Designing a minibinder against bacterial pyridoxamine 5'-phosphate oxidase

The target is a bacterial pyridoxamine 5'-phosphate oxidase, with this sequence: MTQEQILQFINSNPACHLATVEGDQPRVRGMLAYRADSSGLIFHTGKAKALAKQILLNKHVEVCFNSPDTQIRVAGLAEIVEDLDLKKEIVEARPFMKPWIEKHGYDLFIVFRLTQCQAAVWTMATNFEPTRYQKIC

The starting binder is a 69-residue miniprotein: SIYDELQELVESGEFNEELAEEFIEIAEENGIDADNIDIDLEGKTIILKDEDNIPHAFTPTKSFYVEIL

The site on the target includes strand residues Ala15 to His17, Arg29 to Leu32 and His44 to Gly46, along with Ser67 and Phe109. Loops supply Pro14, Lys49 and Pro68, and helices supply Asn11, Ser12, Leu51, Phe96, Met97 and Trp100. All structures and outcomes here are computed predictions, and no affinity has been measured. Every replacement is in the binder, and each mutant is made from, and compared with, the best design so far.

The first mutant changes isoleucine 24 to leucine, glutamate 42 to alanine and proline 55 to phenylalanine. Predicted affinity is much higher, and it becomes the best design so far. The starting binder has no reliable modelled placement, but now Phe55, on a strand, rests against the target's Phe96. Ala42 grazes the target's Asn11 and Ser12, while Leu24 makes no lasting contact. Aromatic packing and the removal of a strand proline could both help, though the credit cannot be divided.

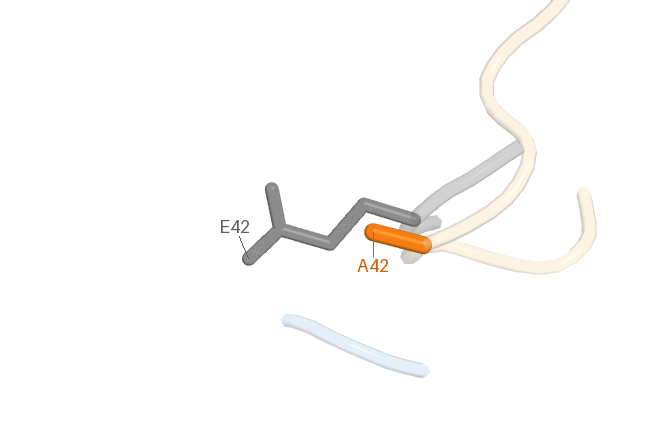
Glutamate 42 to alanine, with the old side chain gray and the new one orange; target residues, blue in the close-ups, are too distant to appear here. Throughout, dashed lines are the polar contacts of just the one model drawn; some don't hold up in repeat predictions, and the text doesn't count them.

Changing tyrosine 65 to glutamate and valine 66 to isoleucine is predicted to boost binding, and both are carried forward. Strand position 65 only brushes the target's Gly30 before and after. In the adjoining loop, Ile66 keeps valine's contacts with the target's Gly30 and Met31 and also reaches Leu32, plausibly burying more nonpolar surface.

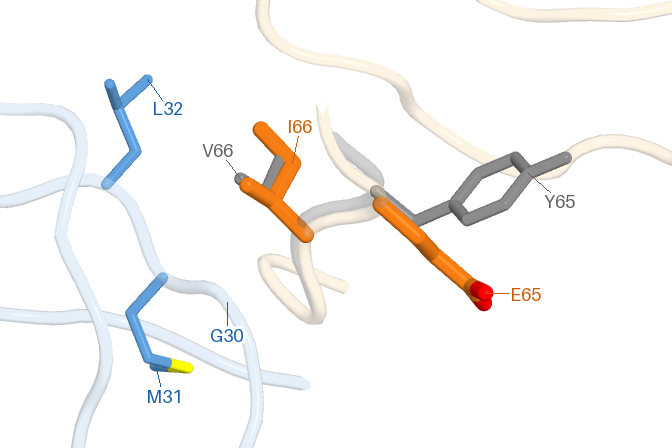
Valine 66 to isoleucine and tyrosine 65 to glutamate, with the target's Gly30, Met31 and Leu32.

With glutamate 65 to glycine and isoleucine 66 to methionine, the binder is predicted to bind far worse. It can no longer be placed with confidence. Glycine may loosen the strand, and flexible methionine may fit the target's Gly30 to Leu32 less well than branched isoleucine.

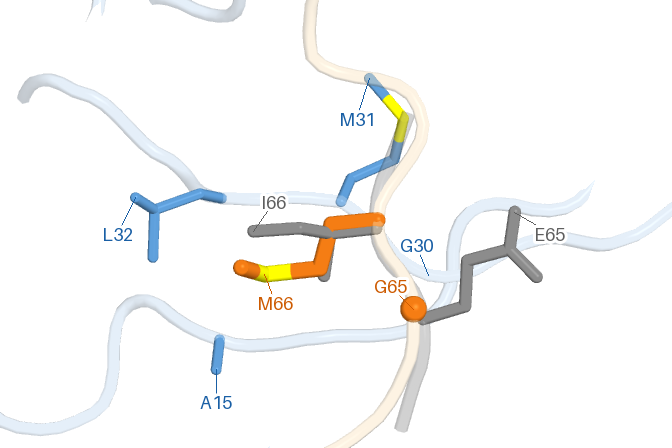
Isoleucine 66 to methionine and glutamate 65 to glycine, with the target's Ala15, Gly30, Met31 and Leu32.

Replacing phenylalanine 64 with tryptophan, together with glutamate 65 to serine, is predicted to be strongly deleterious. Phe64, on a strand, lies across the target's Ala15, Cys16, His17 and Gly30, whereas the mutant has no dependable placement. The larger ring may fit poorly, but serine could also contribute.

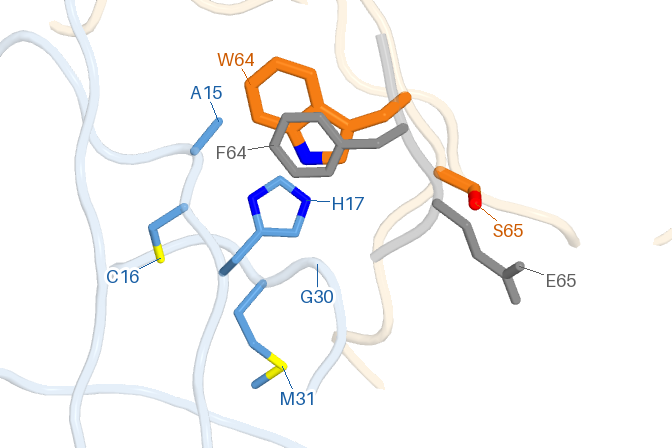
Phenylalanine 64 to tryptophan and glutamate 65 to serine, with the target's Ala15 to His17, Gly30 and Met31.

Aspartate 40 to threonine, on its own, gives a much lower predicted affinity and an uncertain binding position. Asp40, on the binder's first strand, only skims the target's Pro14, so the contacts do not explain the loss.

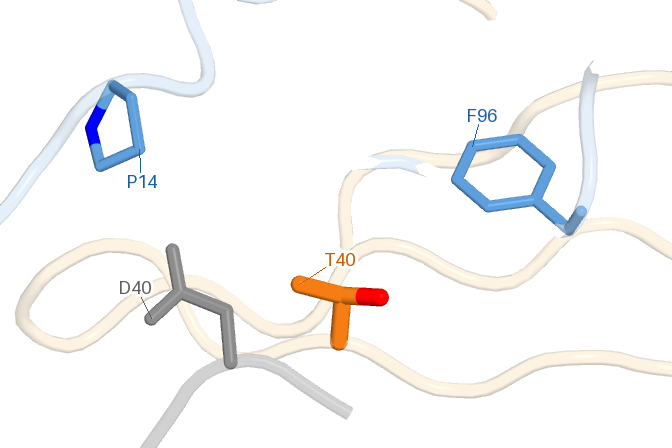
Aspartate 40 to threonine, laid onto the earlier design's pose, with the target's Pro14 and Phe96.

The next mutant combines proline 60 to alanine, glutamate 65 to lysine and leucine 69 to methionine. It is predicted to bind much worse, with no trustworthy arrangement of the complex. Beforehand, the binder's Pro60 meets the target's Pro68, and its terminal Leu69 nestles against the target's Met97, Trp100 and Phe109. Disturbing either contact, or reversing the charge at 65, could be responsible.

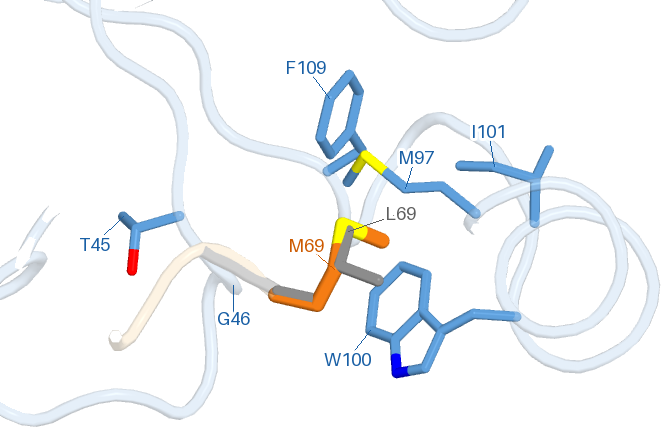
Leucine 69 to methionine, with the target's Met97, Trp100, Ile101 and Phe109.

Isoleucine 47 to valine with alanine 57 to tyrosine is predicted to diminish binding greatly. The model no longer settles on a placement. Both are strand positions: Ile47 leans on the target's Leu32 and Phe96, and Ala57 just reaches its Ala15. Valine may leave a gap, or tyrosine may lack room.

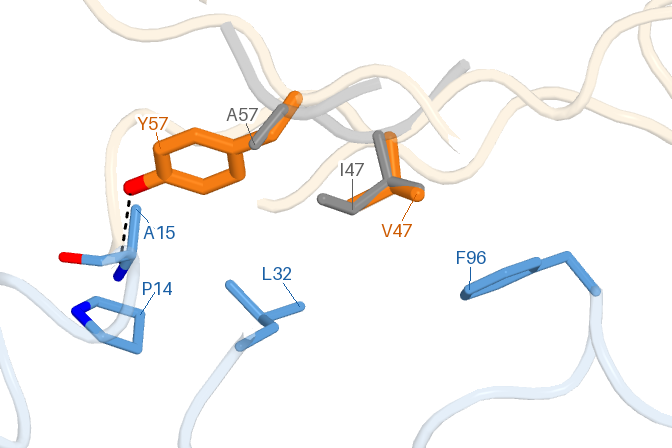
Isoleucine 47 to valine and alanine 57 to tyrosine, with the target's Pro14, Ala15, Leu32 and Phe96.

For leucine 69 to histidine, predicted affinity is far lower. His69 keeps the backbone hydrogen bond to the target's Lys49 and the contacts with Met97 and Trp100, but loses Phe109. The binder's Ile47 also leaves the target's Phe96, and its Glu67 loses a backbone hydrogen bond to the target's Thr45. Glu67 gains salt bridges to the target's Arg29 and Lys49, and Ile68 reaches Met97, yet these do not compensate. A polar ring probably suits this hydrophobic patch poorly.

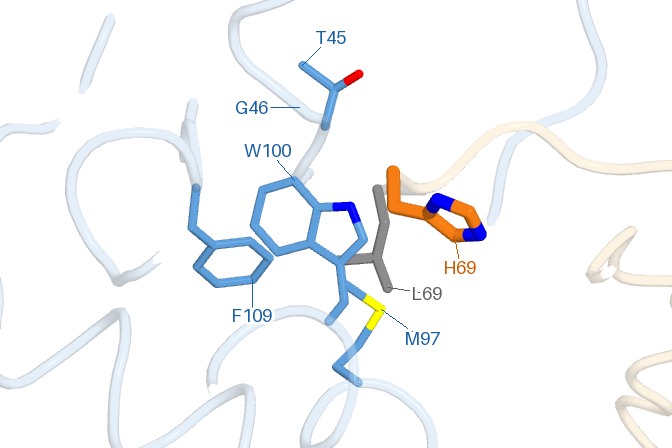
Leucine 69 to histidine, with the target's Met97, Trp100 and Phe109.

Phenylalanine 55 to methionine is predicted to be highly deleterious. Met55 still touches the target's Phe96, but the binder's Ile68 no longer does. A rigid aromatic ring seems to organize this cluster better than a flexible chain.

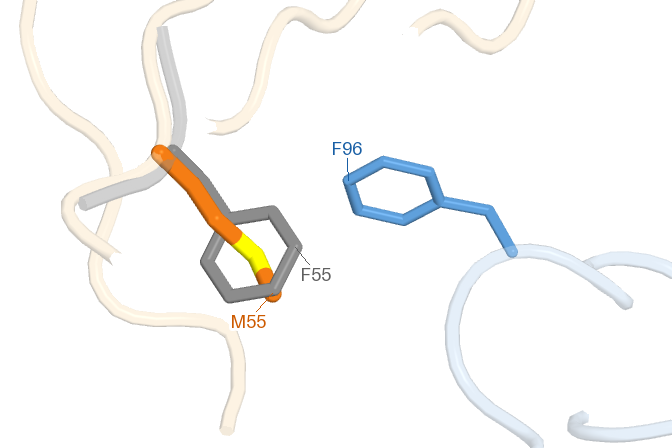
Phenylalanine 55 to methionine, with the target's Phe96.

A mutant carrying aspartate 4 to glutamate, aspartate 38 to threonine and alanine 57 to valine is predicted to bind far worse. Helix position 4 stays out of the interface, and strand position 38 keeps its contact with the target's Phe96. Val57 presses more closely on the target's Ala15, and the binder's Thr45 on Pro14. These added contacts do not account for the decline.

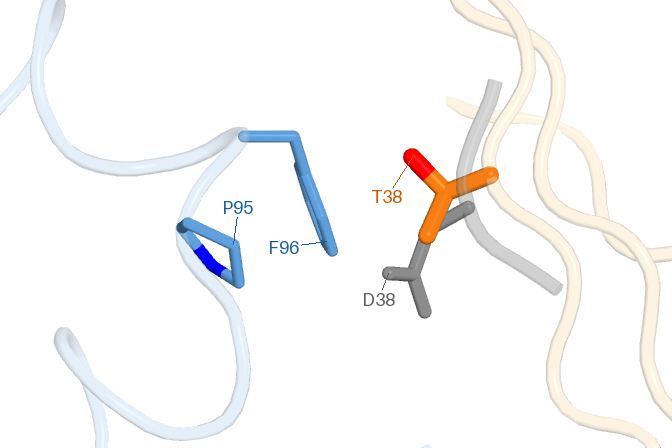
Aspartate 38 to threonine, with the target's Pro95 and Phe96.

Threonine 45 to valine is predicted to boost binding greatly, giving a new best design so far. On the binder's second strand, threonine only grazes the target's Pro14, Ala15 and Leu32, whereas valine sits firmly against Leu32. Exchanging a hydroxyl for a methyl preserves the branched shape that strands favor, and probably better matches this nonpolar neighbor.

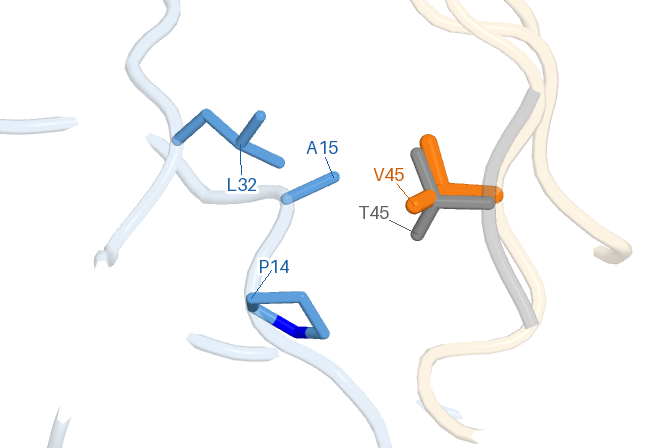
Threonine 45 to valine, with the target's Pro14, Ala15 and Leu32.

Phenylalanine 64 to leucine plus glutamate 65 to leucine makes predicted affinity much lower. The binder's placement becomes unreliable. Leucine may not cover the target's Ala15 to His17 and Gly30 as the flat ring does, although position 65 changes too.

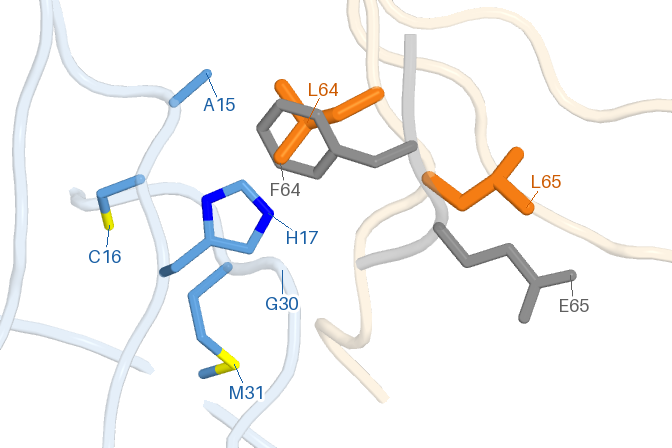
Phenylalanine 64 to leucine and glutamate 65 to leucine, with the target's Ala15 to His17, Gly30 and Met31.

Asparagine 36 to aspartate with valine 45 to proline is predicted to diminish binding sharply. Loop position 36 has no persistent target contact either way. Pro45 meets the target's Pro14 and Ala15 as well as Leu32, but proline lacks a backbone amide hydrogen and may distort the strand.

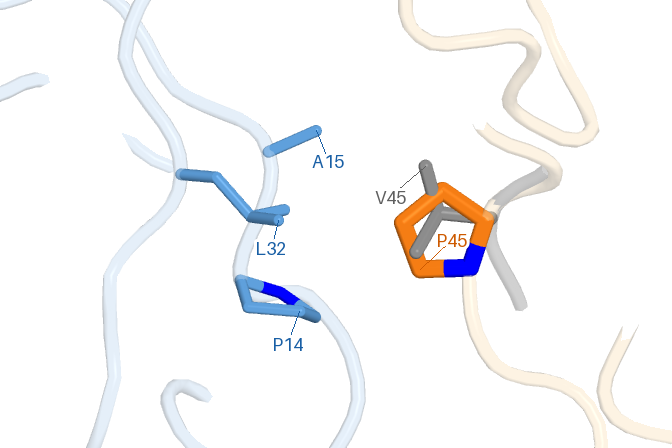
Valine 45 to proline, with the target's Pro14, Ala15 and Leu32.

With alanine 42 to asparagine and isoleucine 68 to serine, the binder is predicted to bind worse. Position 42 remains at the fringe, near the target's Asn11 and Ser12. The binder's Ser68 retains a backbone hydrogen bond to the target's His44 but gives up isoleucine's packing against Leu32, His44 and Phe96, the likelier cause. Neighboring Glu67 also loses its backbone bond to the target's Thr45.

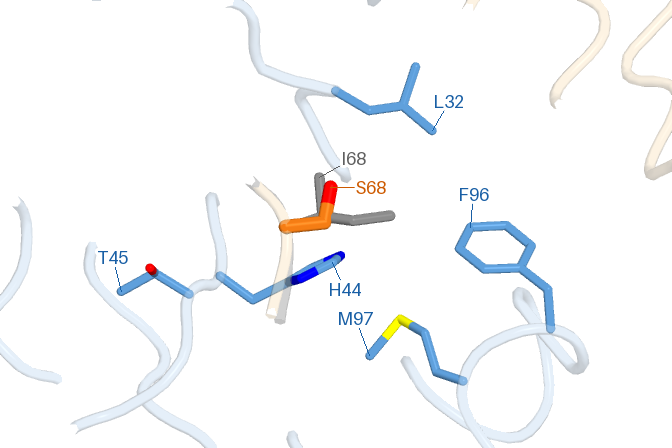
Isoleucine 68 to serine, with the target's Leu32, His44, Thr45, Phe96 and Met97.

Pairing valine 45 to methionine with phenylalanine 55 to methionine is predicted to be strongly deleterious. Met45 touches the target's Pro14 in addition to Leu32, and Met55 stays against Phe96. Since the replacement at 55 was already costly alone, this says little about Met45.

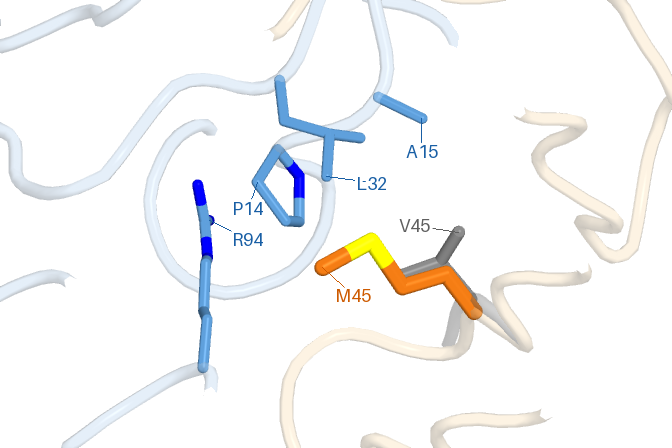
Valine 45 to methionine, with the target's Pro14, Ala15, Leu32 and Arg94.

Predicted affinity after phenylalanine 64 to arginine and leucine 69 to methionine is far lower. No convincing placement remains. Arginine brings charge where a ring covered the target's Ala15 to His17, and methionine alters the fit against Met97, Trp100 and Phe109; either could matter.

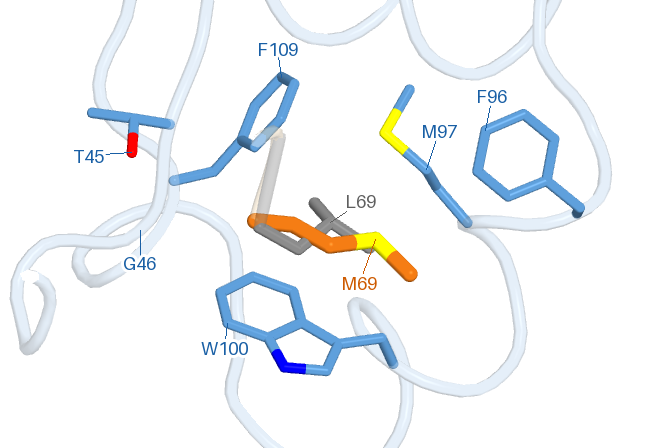
Leucine 69 to methionine, with the target's Phe96, Met97, Trp100 and Phe109.

Isoleucine 66 to valine, which restores the starting residue, is predicted to diminish binding. Val66 holds the target's Gly30 and Met31 but falls short of Leu32. This isolates position 66 and suggests that isoleucine's extra carbon contributed to the earlier gain.

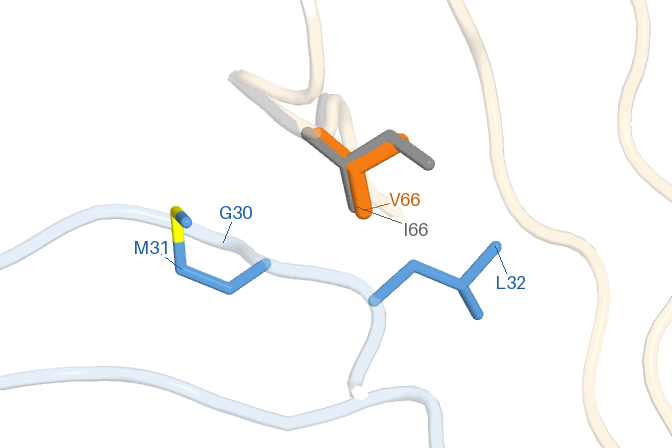
Isoleucine 66 to valine, with the target's Gly30, Met31 and Leu32.

The mutant with alanine 42 to valine and phenylalanine 64 to tryptophan is predicted to bind much worse. Val42 stays peripheral. Trp64 covers the target's Ala15 to His17 and hydrogen bonds to the Cys16 backbone, but loses Gly30. Both tryptophan mutants fare badly, hinting that the ring is too large, though neither tests it alone.

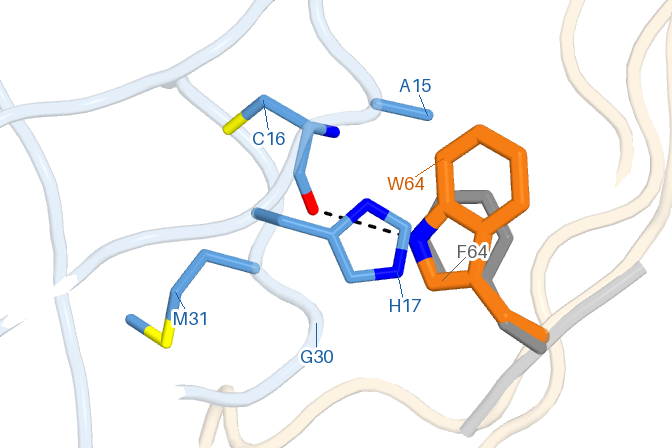
Phenylalanine 64 to tryptophan, with the target's Ala15 to His17, Gly30 and Met31.

Phenylalanine 64 to tyrosine with glutamate 67 to valine gives a lower predicted affinity. Tyr64 hydrogen bonds to the backbone of the target's Ala15 and Cys16 but loses the packing against Cys16. The binder's Val67 keeps glutamate's contacts with the target's Arg29, Lys49 and Gly30 and adds Leu51, while losing the backbone bond to Thr45. Ile66 also slips off the target's Leu32. These losses, or removing an acid beside basic residues, may outweigh the new bonds.

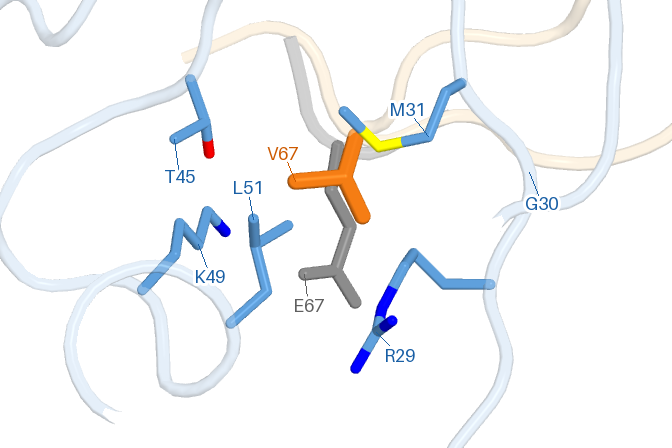
Glutamate 67 to valine, with the target's Arg29, Gly30, Thr45, Lys49 and Leu51.

The best design overall is the one that introduced Val45, which also carries Leu24, Ala42, Phe55, Glu65 and Ile66. It has a confidently modelled interface and is predicted to bind far better than the start.

Its sequence is: SIYDELQELVESGEFNEELAEEFLEIAEENGIDADNIDIDLAGKVIILKDEDNIFHAFTPTKSFEIEIL

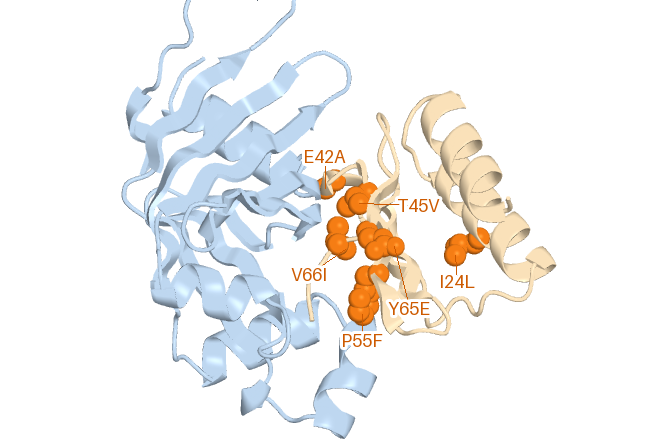
The final complex, with the target pale blue, the binder pale orange and side chains that differ from the start as orange spheres.

The predictions favor a closely fitted hydrophobic surface around the target's Leu32 and Phe96, built from the binder's Val45, Ile47, Ile66, Ile68 and aromatic Phe55. They favor leucine at 69 against the target's Met97, Trp100 and Phe109, and phenylalanine at 64 over its Ala15 to His17 and Gly30. The binder's residues 67 to 69 add backbone hydrogen bonds, with Glu67 beside the target's Arg29 and Lys49. Single replacements support positions 45, 55, 66 and 69, and also argue for keeping Asp40; the other preferences rest on combined changes.

The predictions disfavor polar side chains at 45, 68 and 69, a shorter one at 66, methionine at 55 and, less certainly, proline at 45 or extra bulk at 57 and 64. In these models, added salt bridges and hydrogen bonds do not make up for lost hydrophobic fit.